The target is a DUF4426 domain-containing protein from Colwellia.

Target sequence: MKYITAIVFSFLSLNVIAEDGLVTQFVITKTIKISEESETRQIYNNAVLVNFNDVHSIDFKGQYTFKITTRTDDFKKVNLLINLKDISTGKPYYVGGHAMDLTVGDSASFELNHSNTNITYSVQLDTSYGKLP

Starting minibinder sequence: MESLREIMLRRQRELDAEYRELARRPGGVRVIINPDEDAEAVEAEDGAIVIWPPLITEIVIKR

A model of the two together, with the target as the first chain:
């Protein structure tokens, strides 16, 4: 068997952005059913900048604990895990978690419903790059 | 390039427009908007950068 193997390693100019992080802008909507004819919505809007391949647990005092876990090999395709606790009543209540695969720049929308049929939580999030300090 | 605060405020303007439409409905929509436009980017204890305080809107919907 005859073959000539030429291995050419091409180093493409990688856009390694060591100081870039993940921006996540999110809206948490807590819907509370008061009656068959009445509901309250509490809408929380914020944005966070976190490191890739890290775990951040962020307390919005009197409101939520927002935990964000990211895993990526290329800083473009990201496995994102969101965990939410409601701390608005003084006793932390674990709402739920949601894992997703997305490309930075994507948006996602999901609900974190559990056994409580009178309260629902939804999350809308958008991702982008941001410069770490 | 858009800062964290600019991103959050742009989203808030979109939400506010949506909520004003809901407030026109008969049935007693009540909207409470956090007016604190002094929100700033701050570093959390674990190194994340966050906007504090968050913008909060409350809506009461009656059918």

All structures and binding outcomes described here are computed predictions, and none has been measured.

What happens when R11W and Y19R are made together in the binder's first helix? The candidate scores far below the starting design, which remains the incumbent. Binder R11 lies against target Q25 and V27 and hydrogen-bonds to target Q124, while binder Y19 covers target I43. The candidate has no reliable modelled pose. Losing the arginine's polar reach or putting a charge beside a hydrophobic residue could each be responsible.

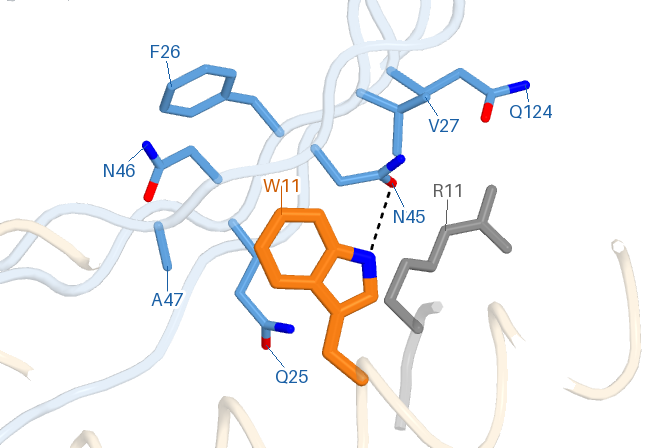
R11W is shown with the old side chain in gray, the new one in orange, and target residues including Q25, V27 and Q124 in blue. Only one of the repeated predictions is pictured each time, with dashes for its possible hydrogen bonds; a bond that most other predictions lack is treated as absent in the text.

How does G47K, in binder strand 3, compare with the incumbent? Predicted binding is greatly reduced. The glycine only grazes target H56, and the lysine version cannot be placed with confidence. So slight a contact does not explain the loss, though the binder may need glycine's small size or backbone freedom here.

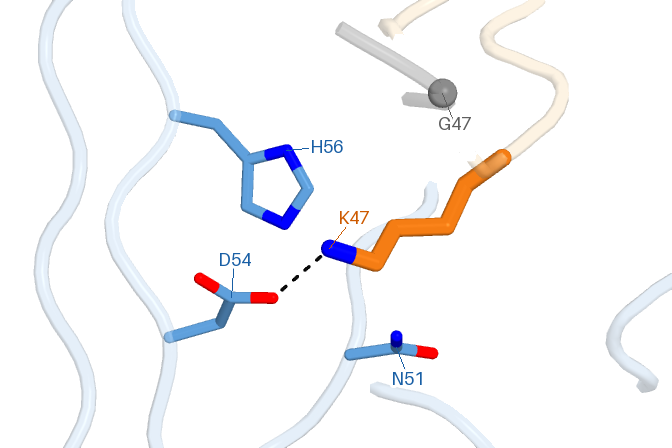
G47K is shown near target N51, D54 and H56.

What does Y19L do by itself in the first helix? It gives a predicted loss. Tyrosine rests against target I43, whereas leucine hardly reaches it, and a new contact between binder M1 and target G130 does not compensate. Leucine is suitably hydrophobic, so its shorter reach is a plausible cause.

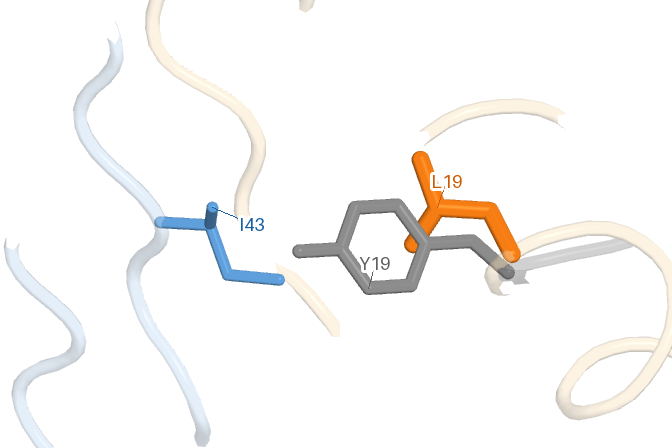
Y19L is shown beside target I43.

How does a candidate fare with R11L in the helix and V60R in strand 4? It underperforms badly in silico, with no dependable pose. Leucine cannot reproduce the arginine's hydrogen bond to target Q124. Binder V60 only brushes target S38, E39 and T40, but valine favors strand geometry and may support the binder's shape. The two effects cannot be separated.

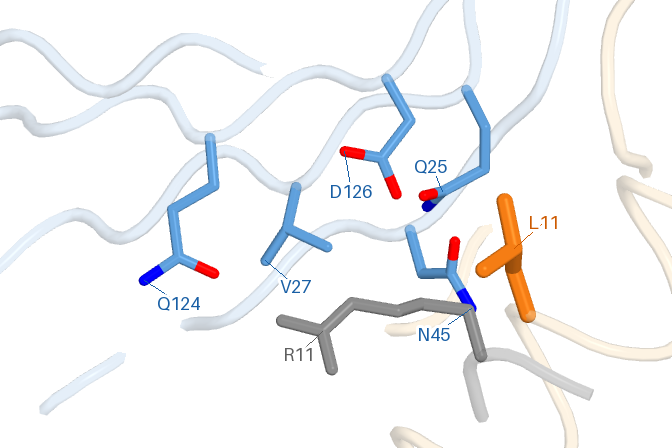
R11L is overlaid on the incumbent's pose, near target Q25, V27 and Q124.

What follows from L4Y, near the start of the helix? The candidate is predicted to bind far worse. Binder L4 sits in a hydrophobic patch formed by target V23, A47, V48 and L49. No trustworthy pose emerges with tyrosine, which suggests that its rigid ring and polar hydroxyl fit this patch poorly.

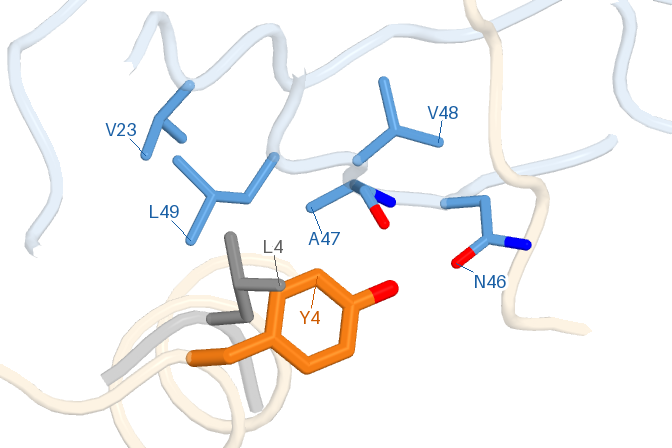
L4Y is overlaid on the incumbent's pose, among target V23, A47, V48 and L49.

And if the change at that position is L4R? This candidate scores far below the incumbent, and its placement is uncertain. Arginine would bring a long, charged side chain to the nonpolar surface around target V23 and A47. Both replacements are larger and more polar than leucine, so size or polarity could be the obstacle.

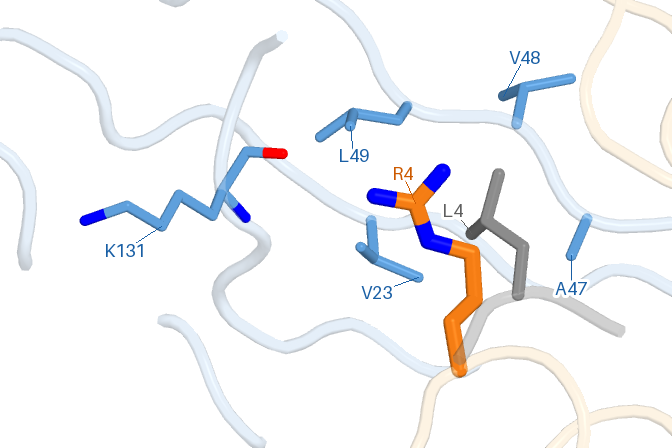
L4R is superimposed on the incumbent's pose, near target V23, A47, L49 and K131.

What is the effect of A48I in strand 3? The result is a large predicted loss. Alanine touches target H56 and I58, but isoleucine keeps only H56. Binder D46 also loses its packing against target H56 and its hydrogen bond to the target S57 backbone, and binder P54 leaves target N46. The extra bulk probably wedges apart a close-fitting region.

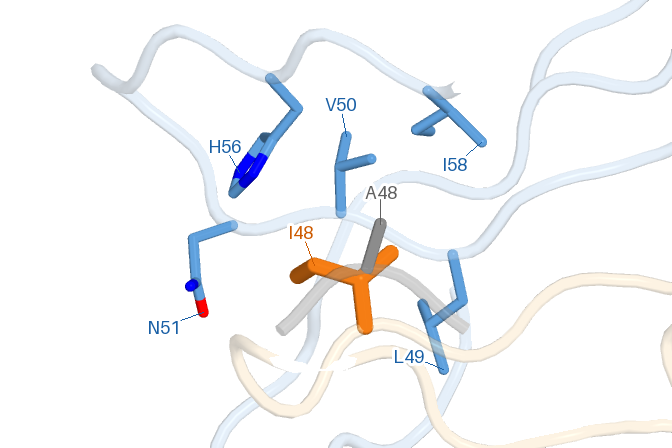
A48I is shown with target residues including H56 and I58.

How does the design respond to T57P in strand 4? Predicted binding is sharply reduced, and no pose can be relied on. Binder T57 lies against target I43 and pairs with it through backbone hydrogen bonding. Proline lacks an amide hydrogen and restricts the backbone, so it likely disrupts the pairing between the two strands.

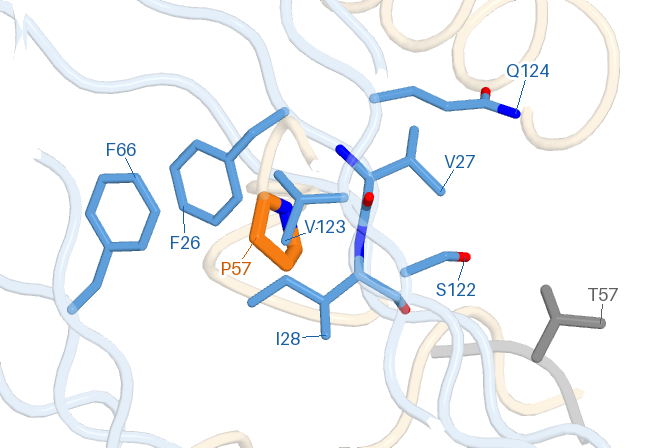
T57P is overlaid on the incumbent's pose, with target F26, V27, I28 and Q124 among the residues drawn.

What about changing neighbors in strand 4, with L55H and I56E? The pair scores far below the incumbent and yields no convincing complex. Binder L55 pairs with the backbone of target N45, and binder I56 rests on target Y44 and Q63. Burying glutamate against that aromatic ring could be costly, but the histidine may contribute too.

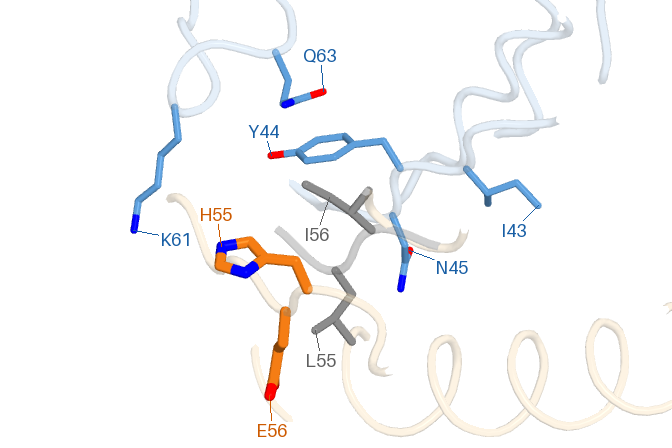
L55H and I56E are shown near target Y44, N45 and Q63.

Where does L55Y stand as a single change? It underperforms the incumbent in silico. The backbone hydrogen bond to target N45 survives, but the ring adds no packing. Elsewhere binder M1 gains target G130, while binder D46 loses its hydrogen bond to target H56, and binder P54 and I61 lose packing on target N46 and E39, respectively. These scattered differences suggest a shift in how the binder sits.

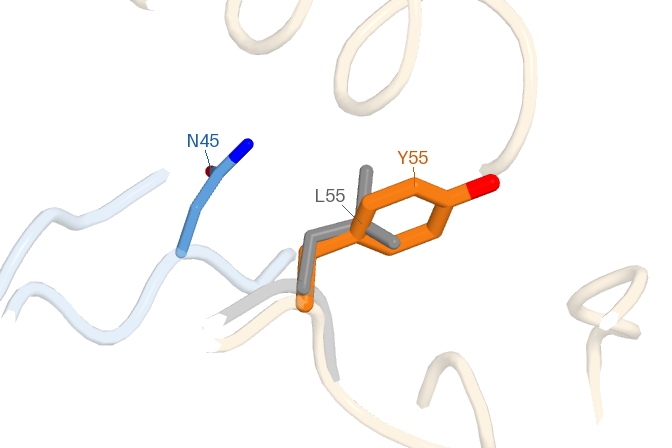
L55Y is shown next to target N45.

What comes of combining I51W in strand 3 with E58R in strand 4? The candidate is predicted to bind worse. Tryptophan preserves the backbone hydrogen bonds to target N46 and A47. Arginine gives up glutamate's hydrogen bond and packing with target Q42, merely skimming it and the like-charged target R41. Binder M1 and M8 gain contacts, but binder L4 loses target V48 and L49. Either change could account for the loss.

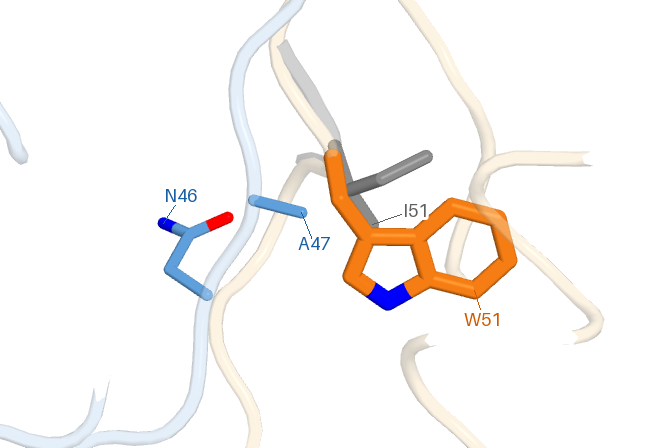
I51W is shown beside target N46 and A47.

How do R11W in the helix and T57D in strand 4 perform together? They bring a large predicted loss, with no credible pose. Tryptophan removes the arginine that bonds to target Q124, while aspartate, a poor strand former, would put a charge beside target I43. Both candidates containing R11W fare badly, but neither isolates it.

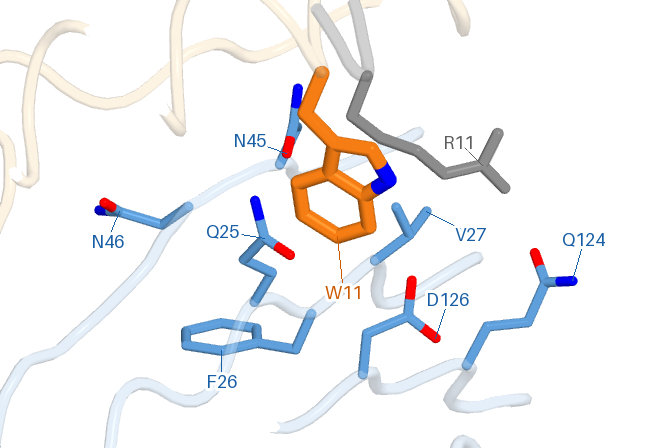
R11W is shown among target Q25, V27, Q124 and D126.

Suppose the helix takes L4K and strand 4 takes I56E: what then? Predicted binding is greatly reduced, and the arrangement of the complex is unresolved. Each change puts a charge in place of a hydrophobic contact, one around target V23 and A47 and the other at target Y44. Stripping water from either charge could be unfavorable.

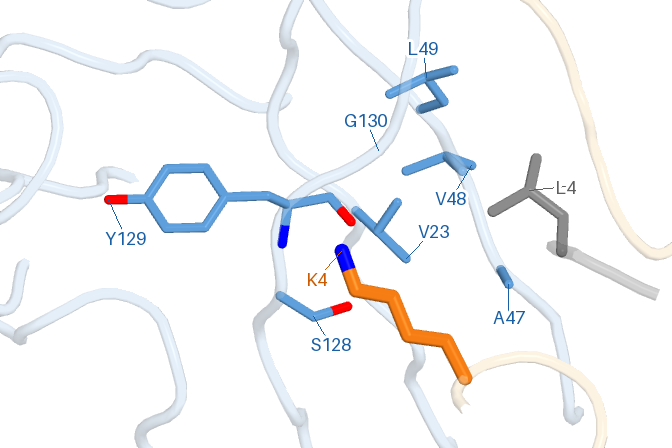
L4K is superimposed on the incumbent's pose, near target V23, A47, V48 and L49.

What does E58F do in strand 4? It scores far below the incumbent. Phenylalanine still lies against target Q42 but cannot hydrogen-bond to it as glutamate does, and binder M1 gains target G130. This site may prefer glutamate's polarity and charge, with target R41 nearby, though the contacts hardly explain so large a loss.

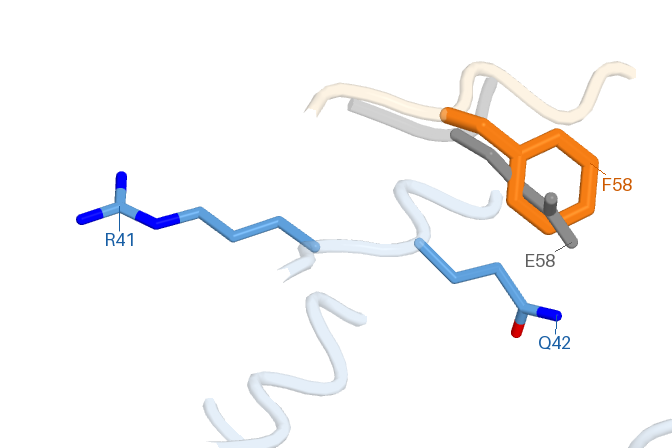
E58F is shown with target R41 and Q42.

What does M8A do in the first helix? It brings a large predicted gain, and this candidate becomes the incumbent. Alanine keeps the backbone hydrogen bond to target N45 while shedding methionine's packing on target N45 and N46. Binder L55 now rests against target N45, although binder W52 leaves target F60 and binder P54 leaves target N46. A smaller side chain may let the helix settle more comfortably against these polar residues, so methionine's contacts were not necessarily helpful.

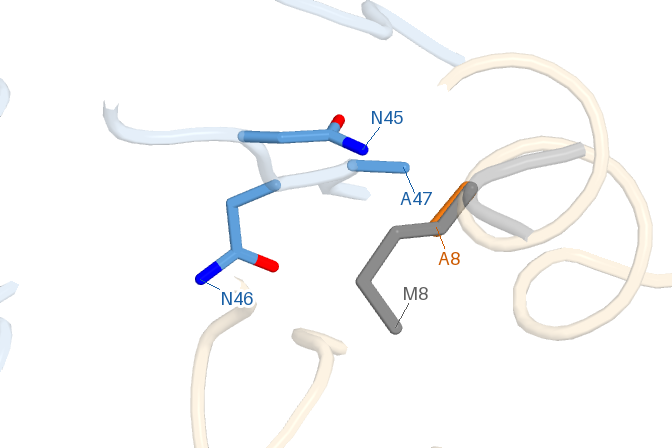
M8A is shown beside target N45, N46 and A47.

With M8A carried forward, how does P54Q fare in the loop between strands 3 and 4? It is predicted to bind far worse than the incumbent and cannot be positioned reliably. In the incumbent, the proline lies against target Y44. Glutamine probably sacrifices both that ring contact and the rigidity that guides the binder into strand 4.

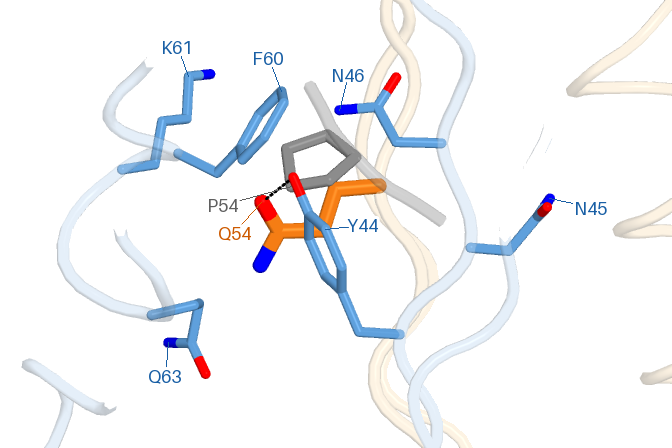
P54Q is shown near target Y44, N46 and F60.

What results from R11D in the helix together with T57Y in strand 4? The candidate underperforms by a wide margin in silico, leaving no dependable pose. The incumbent's R11 spans target Q25, V27 and N45 and bonds to target Q124, and aspartate is much shorter and opposite in charge. Tyrosine might also crowd the backbone pairing with target I43, so the cause remains open.

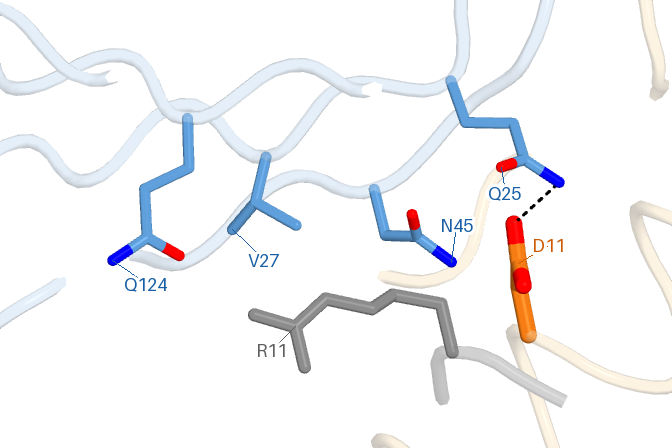
R11D is shown with target Q25, V27, N45 and Q124.

How do A8V and Y19V, both in the first helix, compare with the incumbent? Predicted binding is improved, and both changes are kept. Binder V8 retains the backbone hydrogen bond to target N45 and adds packing on target N46 and A47. Binder V19 scarcely reaches target I43, which tyrosine covered, and binder L55 and I59 lose packing on target N45 and I43, respectively. Since Y19L loosened the same contact and gave a predicted loss, a compact fit at position 8 is the likelier source of the gain, but neither change is tested alone.

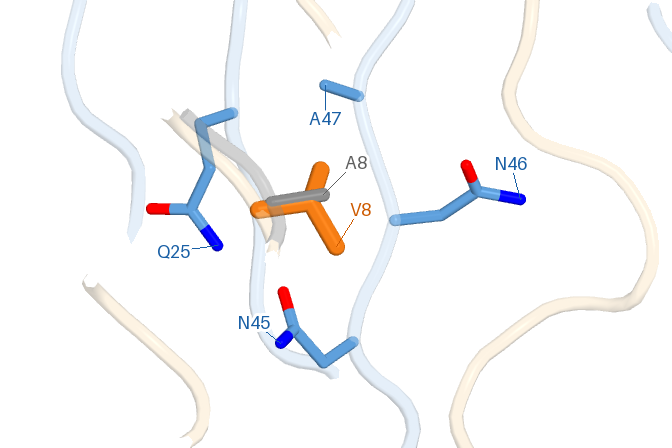
A8V is shown among target Q25, N45, N46 and A47.

This candidate is the best overall. It differs from the start by M8V and Y19V, is predicted to bind far better, and has a confidently modelled interface.

Final sequence: MESLREIVLRRQRELDAEVRELARRPGGVRVIINPDEDAEAVEAEDGAIVIWPPLITEIVIKR

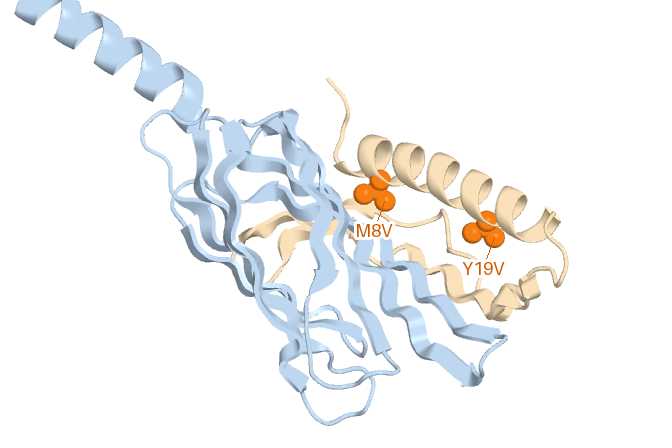
The whole final complex is shown with the target in pale blue, the binder in pale orange, and the side chains that differ from the start as orange spheres.

The predictions favor a binder that pairs with the target's strands and lays a helix alongside. The backbones of binder L55, T57, I59, I61 and R63 pair with target N45, I43, R41, E39 and E37, and binder I49 pairs with target L49. Around this framework, they favor keeping the binder's small G47 and A48 near target H56, its rigid P54 and hydrophobic I56 against target Y44, and its glutamate at 58 beside target Q42, although the final model lacks that glutamate's hydrogen bond. Binder D46 and V50 add polar and hydrophobic contacts, respectively, but are untested.

On the helix, the predictions favor leucine at 4 against target V23 and A47, a compact alanine or valine at 8 beside target N45, and arginine at 11 reaching target Q124. The evidence for binder R11 and I56 comes only from paired changes, and valine at 19 is tolerated without being shown to help. The changes to avoid are tyrosine or a positive charge at binder position 4, added bulk at 47 or 48, an aromatic ring at 55 or 58, proline within the pairing strand, and loss of the proline just before it.